# Side-chain swaps in a nanobody designed against TusB

The target is the sulfurtransferase complex subunit TusB from Oceanospirillaceae.

Target sequence: MSLHTLNKAPSGSSAIQDCLSALQAGDALLLIEDGVYAALDAYSPLFQHAESLAVDCYVLSADTDARGLSTLNPLFKAATYSTFVELSCQHHPVVSWA

Starting nanobody, numbered sequentially rather than by an antibody scheme: QVQLAESGGGLVQAGGSLRLSCAASGRTIRIYAMGWFRQAPGKERDFVAGIGWSTGTTYYADSVKGRFTITRDNYKNTLYLQMDSLKPEDTAVYYCKGLAYDYVTGYNDYVWGQGTLVTVSS

All structures and effects on binding described here come from computational prediction, not from laboratory measurement.

## Round 1: Positions 57 and 110

With threonine 57 to serine and tyrosine 110 to methionine, the nanobody is predicted to be a much weaker binder than the starting design. Thr57 in CDR2 only grazes the target's Ser52. Tyr110 in CDR3 lies against the target's Asp56 and Lys77 and hydrogen-bonds to the backbone of Cys57 and Leu75. The variant cannot be placed reliably. Losing the ring is a plausible cause, but the swaps cannot be judged separately, and neither is kept.

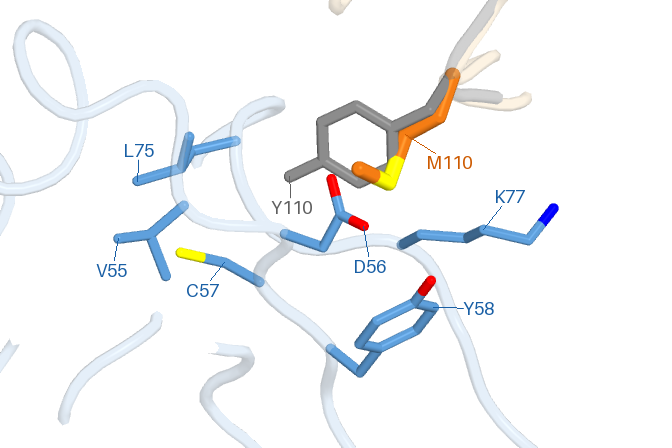
Tyrosine 110 to methionine, overlaid on the earlier pose near target Asp56, Cys57 and Lys77, with the old side chain gray, the new one orange and target residues blue. Each close-up shows one of several predicted models, with close polar atoms joined by dashes; the text goes by what most predictions agree on, which may be fewer bonds.

## Round 2: Position 54

The predicted effect of serine 54 to aspartate is strongly unfavorable. Ser54 in CDR2 hydrogen-bonds to the target's Glu51, whereas the variant finds no dependable binding position. Aspartate would put one negative charge beside another, so repulsion is a likely reason. Serine stays.

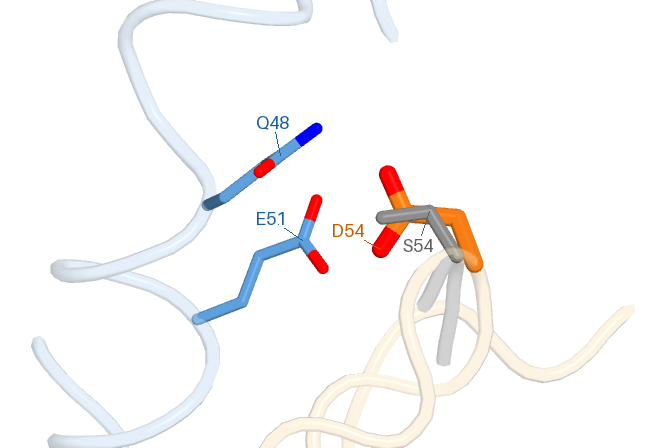
Serine 54 to aspartate, overlaid on the earlier pose near target Gln48 and Glu51.

## Round 3: Position 52

The glycine 52 to isoleucine variant is expected to bind less strongly. Gly52 in CDR2 brushes Glu51 and Ser52 on a target helix, and with isoleucine the arrangement of the complex becomes uncertain. A branched side chain may crowd the helix or restrict the loop's shape. The swap is dropped.

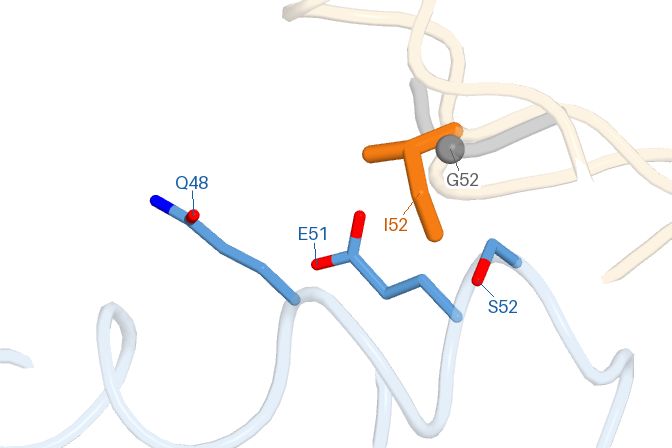
Glycine 52 to isoleucine, overlaid on the earlier pose near target Glu51 and Ser52.

## Round 4: Position 108

Should asparagine 108 be changed to phenylalanine, recognition of the target is predicted to deteriorate sharply. Asn108 in CDR3 hydrogen-bonds to the target backbone at Pro74 and Phe76 and rests against Lys77. A phenyl ring cannot make those bonds, which may explain why no convincing complex emerges. Asparagine is retained.

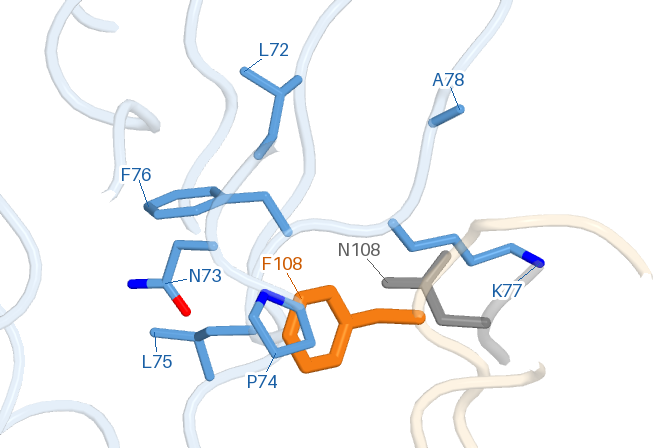
Asparagine 108 to phenylalanine, overlaid on the earlier pose near target Pro74, Phe76 and Lys77.

## Round 5: Position 99

As a variant of the starting design, leucine 99 to threonine is a weaker binder in the prediction. Leu99 in CDR3 lightly touches the target's Pro74 and Leu75, and the threonine variant has no reliable placement. Even this light contact may be useful, since a shorter, more polar residue would cover the nonpolar patch less well. Leucine stays.

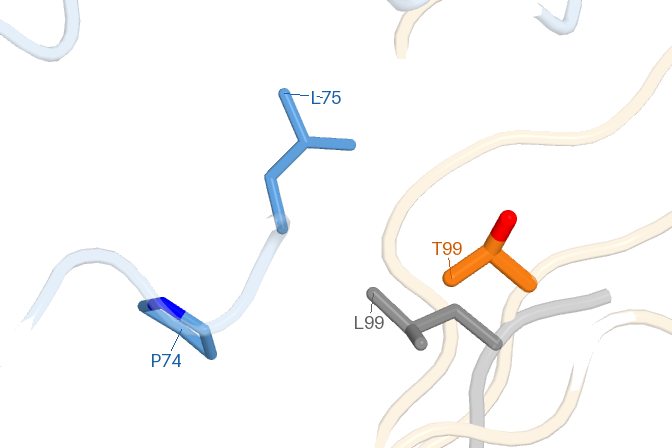
Leucine 99 to threonine, beside target Pro74 and Leu75.

## Round 6: Positions 52 and 97

The computed effect of glycine 52 to proline together with lysine 97 to alanine is strongly unfavorable. Gly52 skims the target helix, while Lys97 in CDR3 forms a salt bridge with the target's Asp56 and a hydrogen bond to the backbone of Ala54. The variant's position is unresolved. Proline may distort CDR2 and alanine removes the charge, so either could be responsible. Both are discarded.

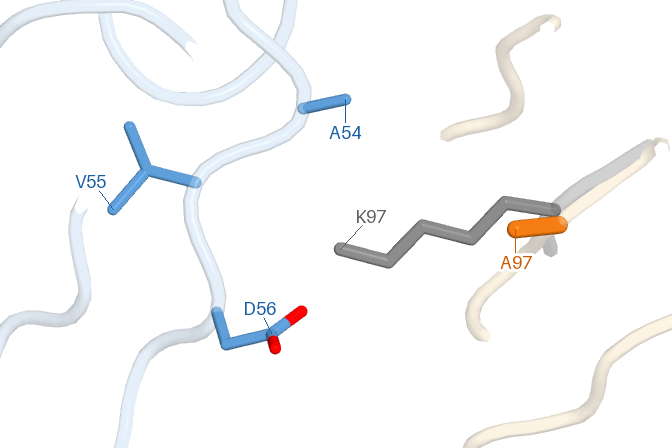
Lysine 97 to alanine, overlaid on the earlier pose near target Ala54 and Asp56.

## Round 7: Position 108

The asparagine 108 to glutamate variant is modelled as binding less strongly, and it does not settle clearly on the target. Glutamate might seem to suit the target's nearby Lys77, but it is longer than asparagine and has no side-chain hydrogen to offer the backbone carbonyls of Pro74 and Phe76. That loss probably outweighs any attraction, and the swap is set aside.

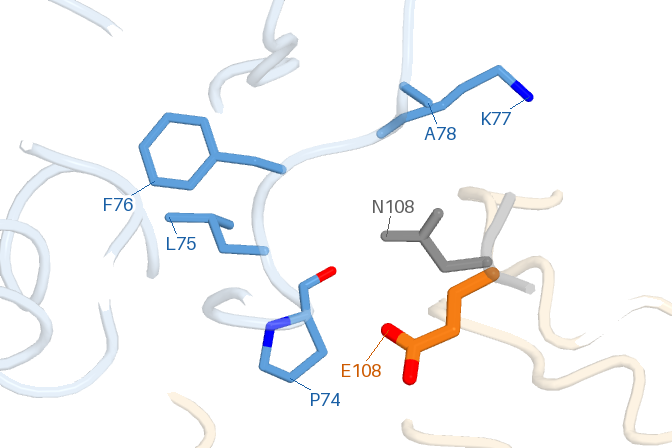
Asparagine 108 to glutamate, overlaid on the earlier pose near target Pro74, Phe76 and Lys77.

## Round 8: Position 108

If asparagine 108 is changed to aspartate, recognition is expected to deteriorate. The variant's placement is again uncertain, although aspartate has almost the same size and shape as asparagine. This suggests that the bonds to the target backbone at Pro74 and Phe76 depend on the amide as a donor. The starting design remains the best design so far.

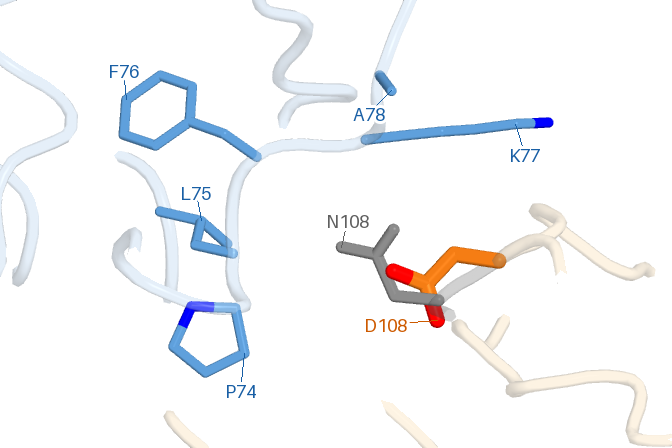
Asparagine 108 to aspartate, beside target Pro74, Phe76 and Lys77.

## Round 9: Position 34

Methionine 34 to proline gives a stronger predicted binder than the starting design. Met34 in CDR1 lies against the target's Ala54, whereas Pro34 only grazes Glu51. Its neighbors gain more: Tyr32 meets the target's Pro74, and Ala33 settles against Glu51 and bonds to it through its own backbone.

In exchange, the binder's Trp53 stops resting on Glu51, and Tyr110 loses its hydrogen bond to the target's Leu75. Proline restricts backbone geometry, so it probably helps by reshaping CDR1. This variant becomes the best design so far.

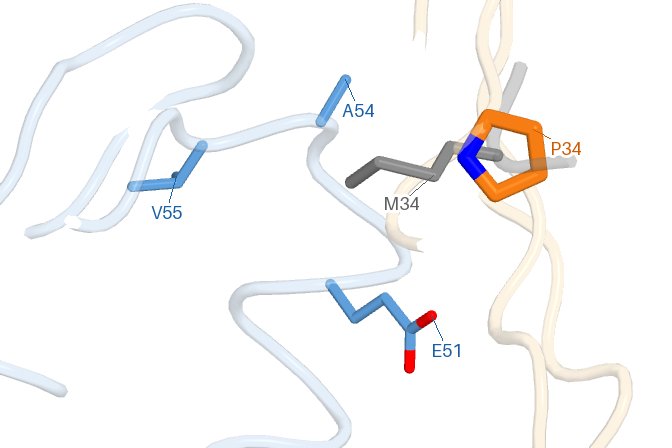
Methionine 34 to proline, beside target Glu51 and Ala54.

## Round 10: Position 59

For tyrosine 59 to aspartate, the predicted effect on binding is favorable. Tyr59 in CDR2 leans on the target's Ala25, Ser52 and Leu53. Asp59 gives up Ala25, keeps the other contacts and adds hydrogen bonds to His49 and Ser52. A short polar side chain seems to suit this face of the helix better than a large ring. The swap is carried forward with Pro34.

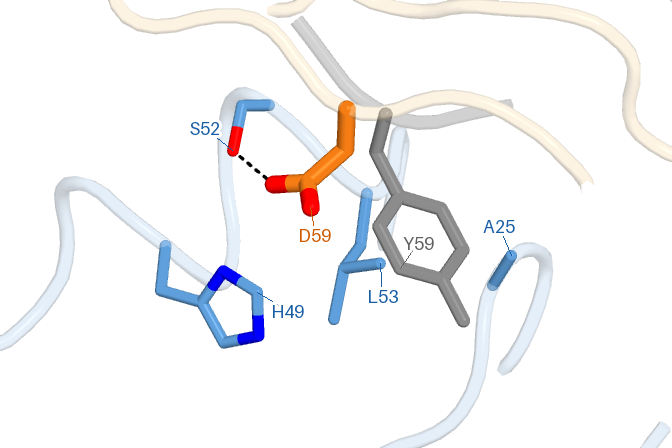
Tyrosine 59 to aspartate, beside target Ala25, His49, Ser52 and Leu53.

## Round 11: Position 110

The tyrosine 110 to tryptophan variant is predicted to bind far less strongly. In the best design so far, Tyr110 sits against the target's Asp56, Tyr58 and Lys77 and hydrogen-bonds to the backbone of Cys57. Tryptophan yields no trustworthy complex, perhaps because its fused rings are too broad for this site on the target's strands. It is not kept.

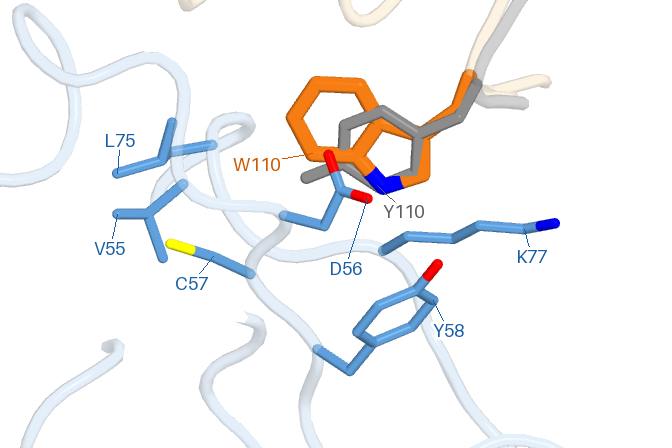
Tyrosine 110 to tryptophan, beside target Asp56, Cys57, Tyr58 and Lys77.

## Round 12: Position 110

Should tyrosine 110 be changed to phenylalanine, recognition is predicted to improve. Phe110 keeps the contacts with the target's Asp56, Tyr58 and Lys77 but has no hydroxyl to bond to Cys57. The binder's Lys97 also loses its bond to the backbone of the target's Ala54. These losses do not explain the gain, though they suggest that the ring's fit matters more than its hydroxyl. Phe110 joins the best design so far.

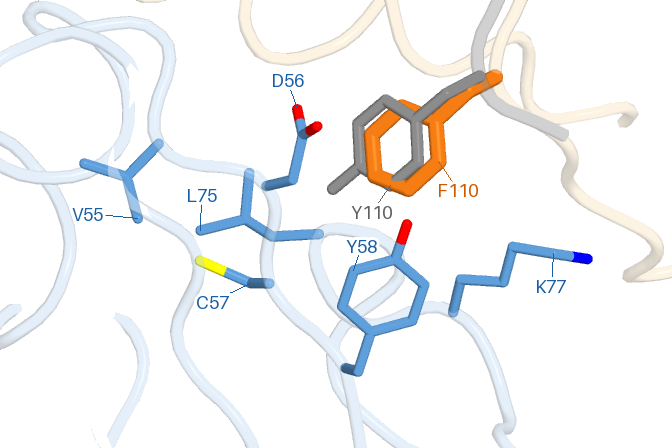
Tyrosine 110 to phenylalanine, beside target Asp56, Cys57, Tyr58 and Lys77.

## Round 13: Position 33

As a variant of the best design so far, alanine 33 to asparagine is a much weaker predicted binder. Asn33 in CDR1 still touches the target's Glu51, reaches Ala54 and Leu75, and bonds to the backbone of Val55, but it lacks alanine's backbone bond to Glu51.

In CDR3, Tyr101 leaves the target's Pro74, and Asn108 loses its bonds to Pro74 and Phe76. The larger residue appears to gain local contacts by disturbing more valuable ones. Alanine stays.

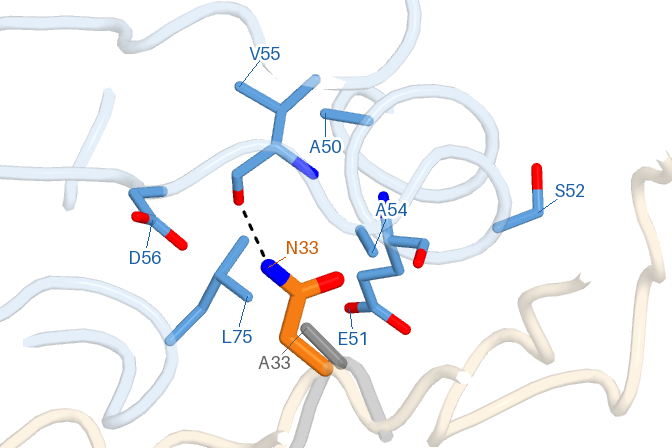
Alanine 33 to asparagine, beside target Glu51, Ala54, Val55 and Leu75.

## Round 14: Positions 53 and 54

Tryptophan 53 to tyrosine, combined with serine 54 to asparagine, has a favorable computed effect. Like Trp53, Tyr53 bonds to the target's Glu51 through its own backbone. Ser54 by now has no steady contact with the target, and Asn54 makes none either. The contacts therefore do not explain the gain, and neither CDR2 swap can be credited alone. Both are carried forward.

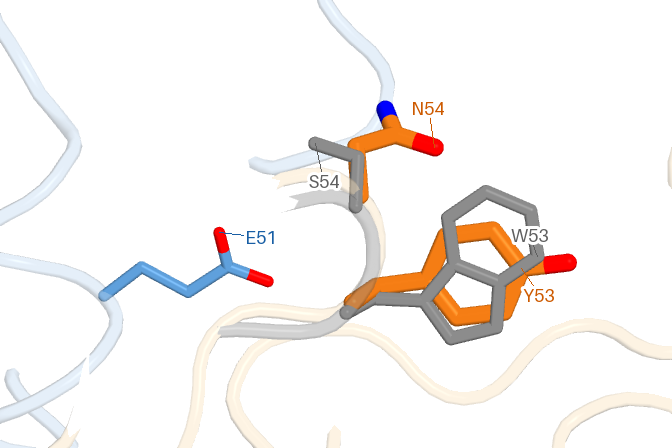
Tryptophan 53 to tyrosine and serine 54 to asparagine, beside target Glu51.

## Round 15: Position 59

The aspartate 59 to serine variant is expected to bind about as strongly as the best design so far. Ser59 loses the hydrogen bond to the target's His49 but keeps the one to Ser52, and it still lies against Ser52 and Leu53. Neither the negative charge nor the His49 bond seems essential. With no clear gain, Asp59 stays.

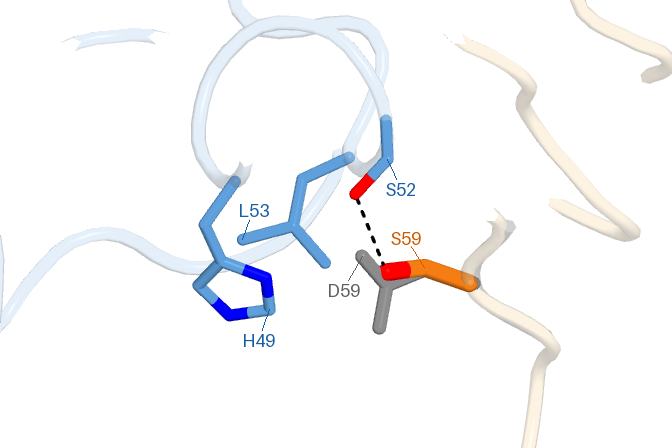
Aspartate 59 to serine, beside target His49, Ser52 and Leu53.

## Round 16: Position 108

If asparagine 108 is changed to tyrosine, modelled recognition deteriorates greatly. Asn108 still bonds to the target backbone at Pro74 and Phe76, and its own backbone now bonds to Lys77. The tyrosine variant cannot be positioned with confidence. Its hydroxyl can donate a hydrogen bond, but the bulky ring probably holds it too far out to replace the amide. The swap is dropped.

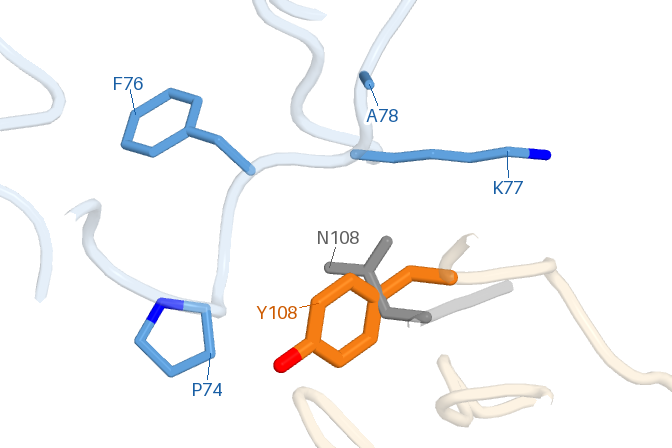
Asparagine 108 to tyrosine, beside target Pro74, Phe76 and Lys77.

## Round 17: Position 97

Lysine 97 to tyrosine makes a far weaker binder in the prediction. Lys97 forms a salt bridge with the target's Asp56, and the variant has no well-defined binding position. Tyrosine removes the positive charge and adds a rigid ring. Together with the alanine variant, which also carried another swap, this suggests that the charge pair matters. Lysine is retained.

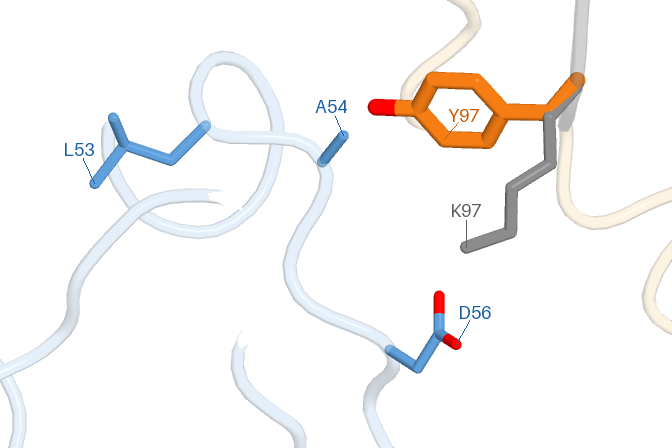
Lysine 97 to tyrosine, overlaid on the earlier pose near target Ala54 and Asp56.

## Round 18: Position 33

The predicted effect of alanine 33 to lysine is strongly unfavorable. Lys33 touches the target's Glu51 and Leu75 and bonds to the backbone of Val55 and Leu75, while the binder's Tyr32 also reaches Leu75. Yet no salt bridge forms with Glu51, and alanine's backbone bond to that residue disappears. The long side chain may keep CDR1 from seating properly. Alanine stays.

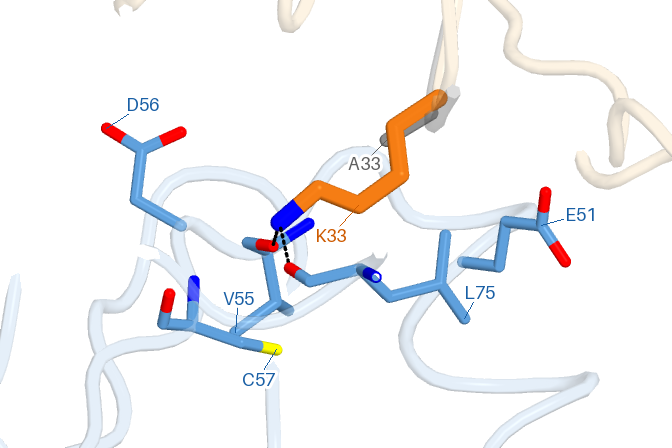
Alanine 33 to lysine, beside target Glu51, Val55 and Leu75.

## Round 19: Position 33

The alanine 33 to isoleucine variant is computed to bind much less strongly. Ile33 touches the target's Glu51, Ala54 and Leu75, but the backbone bond to Glu51 is lost, as is the one from the binder's Asn108 to the target's Lys77. Polar, charged and nonpolar replacements all lose the Glu51 bond, which points to size as the problem. The swap is not kept.

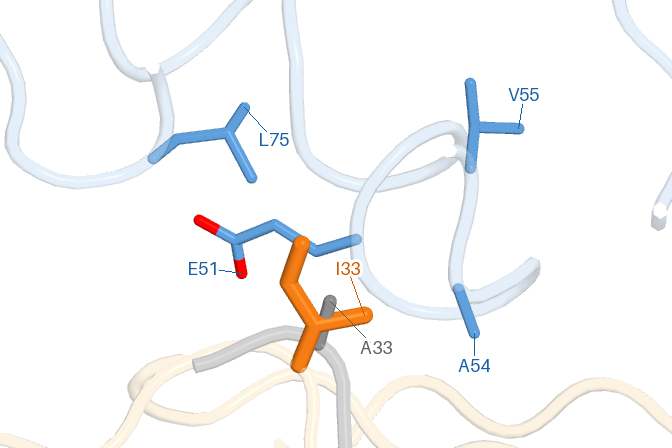
Alanine 33 to isoleucine, beside target Glu51, Ala54 and Leu75.

## The resulting design

The best design overall comes from round 14 and carries Pro34, Tyr53, Asn54, Asp59 and Phe110. It is predicted to bind far better than the starting nanobody, and its interface is modelled with confidence.

Final sequence: QVQLAESGGGLVQAGGSLRLSCAASGRTIRIYAPGWFRQAPGKERDFVAGIGYNTGTTDYADSVKGRFTITRDNYKNTLYLQMDSLKPEDTAVYYCKGLAYDYVTGYNDFVWGQGTLVTVSS

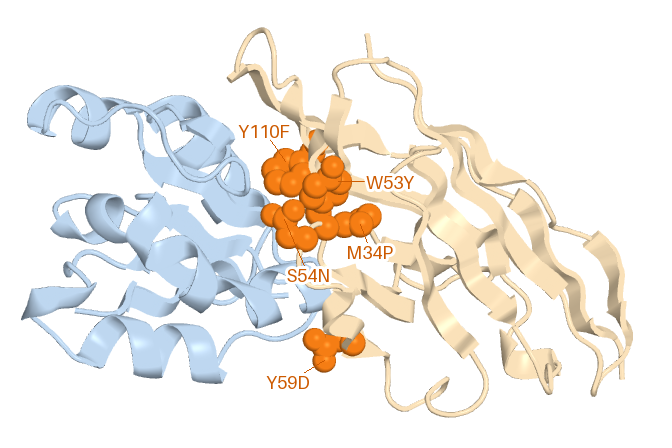
The final complex, with the target pale blue, the binder pale orange and side chains that differ from the start as orange spheres.

## What TusB wants from a binder

In CDR3, the predictions favor a positive lysine at 97 facing the target's Asp56 and a compact amide at 108 bonding to the backbone of Pro74 and Phe76. Position 110 does best with a plain phenyl ring against Asp56, Tyr58 and Lys77, and position 99 prefers leucine to threonine beside Leu75.

Along the target helix, they favor alanine at binder position 33, whose backbone bonds to Glu51, with proline next to it at 34. Glycine suits 52, tyrosine and asparagine are favored as a pair at 53 and 54, and position 59 prefers a short polar residue that bonds to the target's Ser52.

Other contacts go untested. The binder's Asp109 pairs with the target's Lys77, Tyr32 and Tyr101 cover Pro74, Thr55 meets Gln48, and the framework residues Phe37 and Phe47 lie against Ala54.

The predictions argue against added bulk at 33 or 52, rings or acids at 108, tryptophan at 110, loss of the lysine at 97, and aspartate at 54 near the target's Glu51. They favor close fit and intact backbone hydrogen bonds over larger side chains that merely touch more of the target.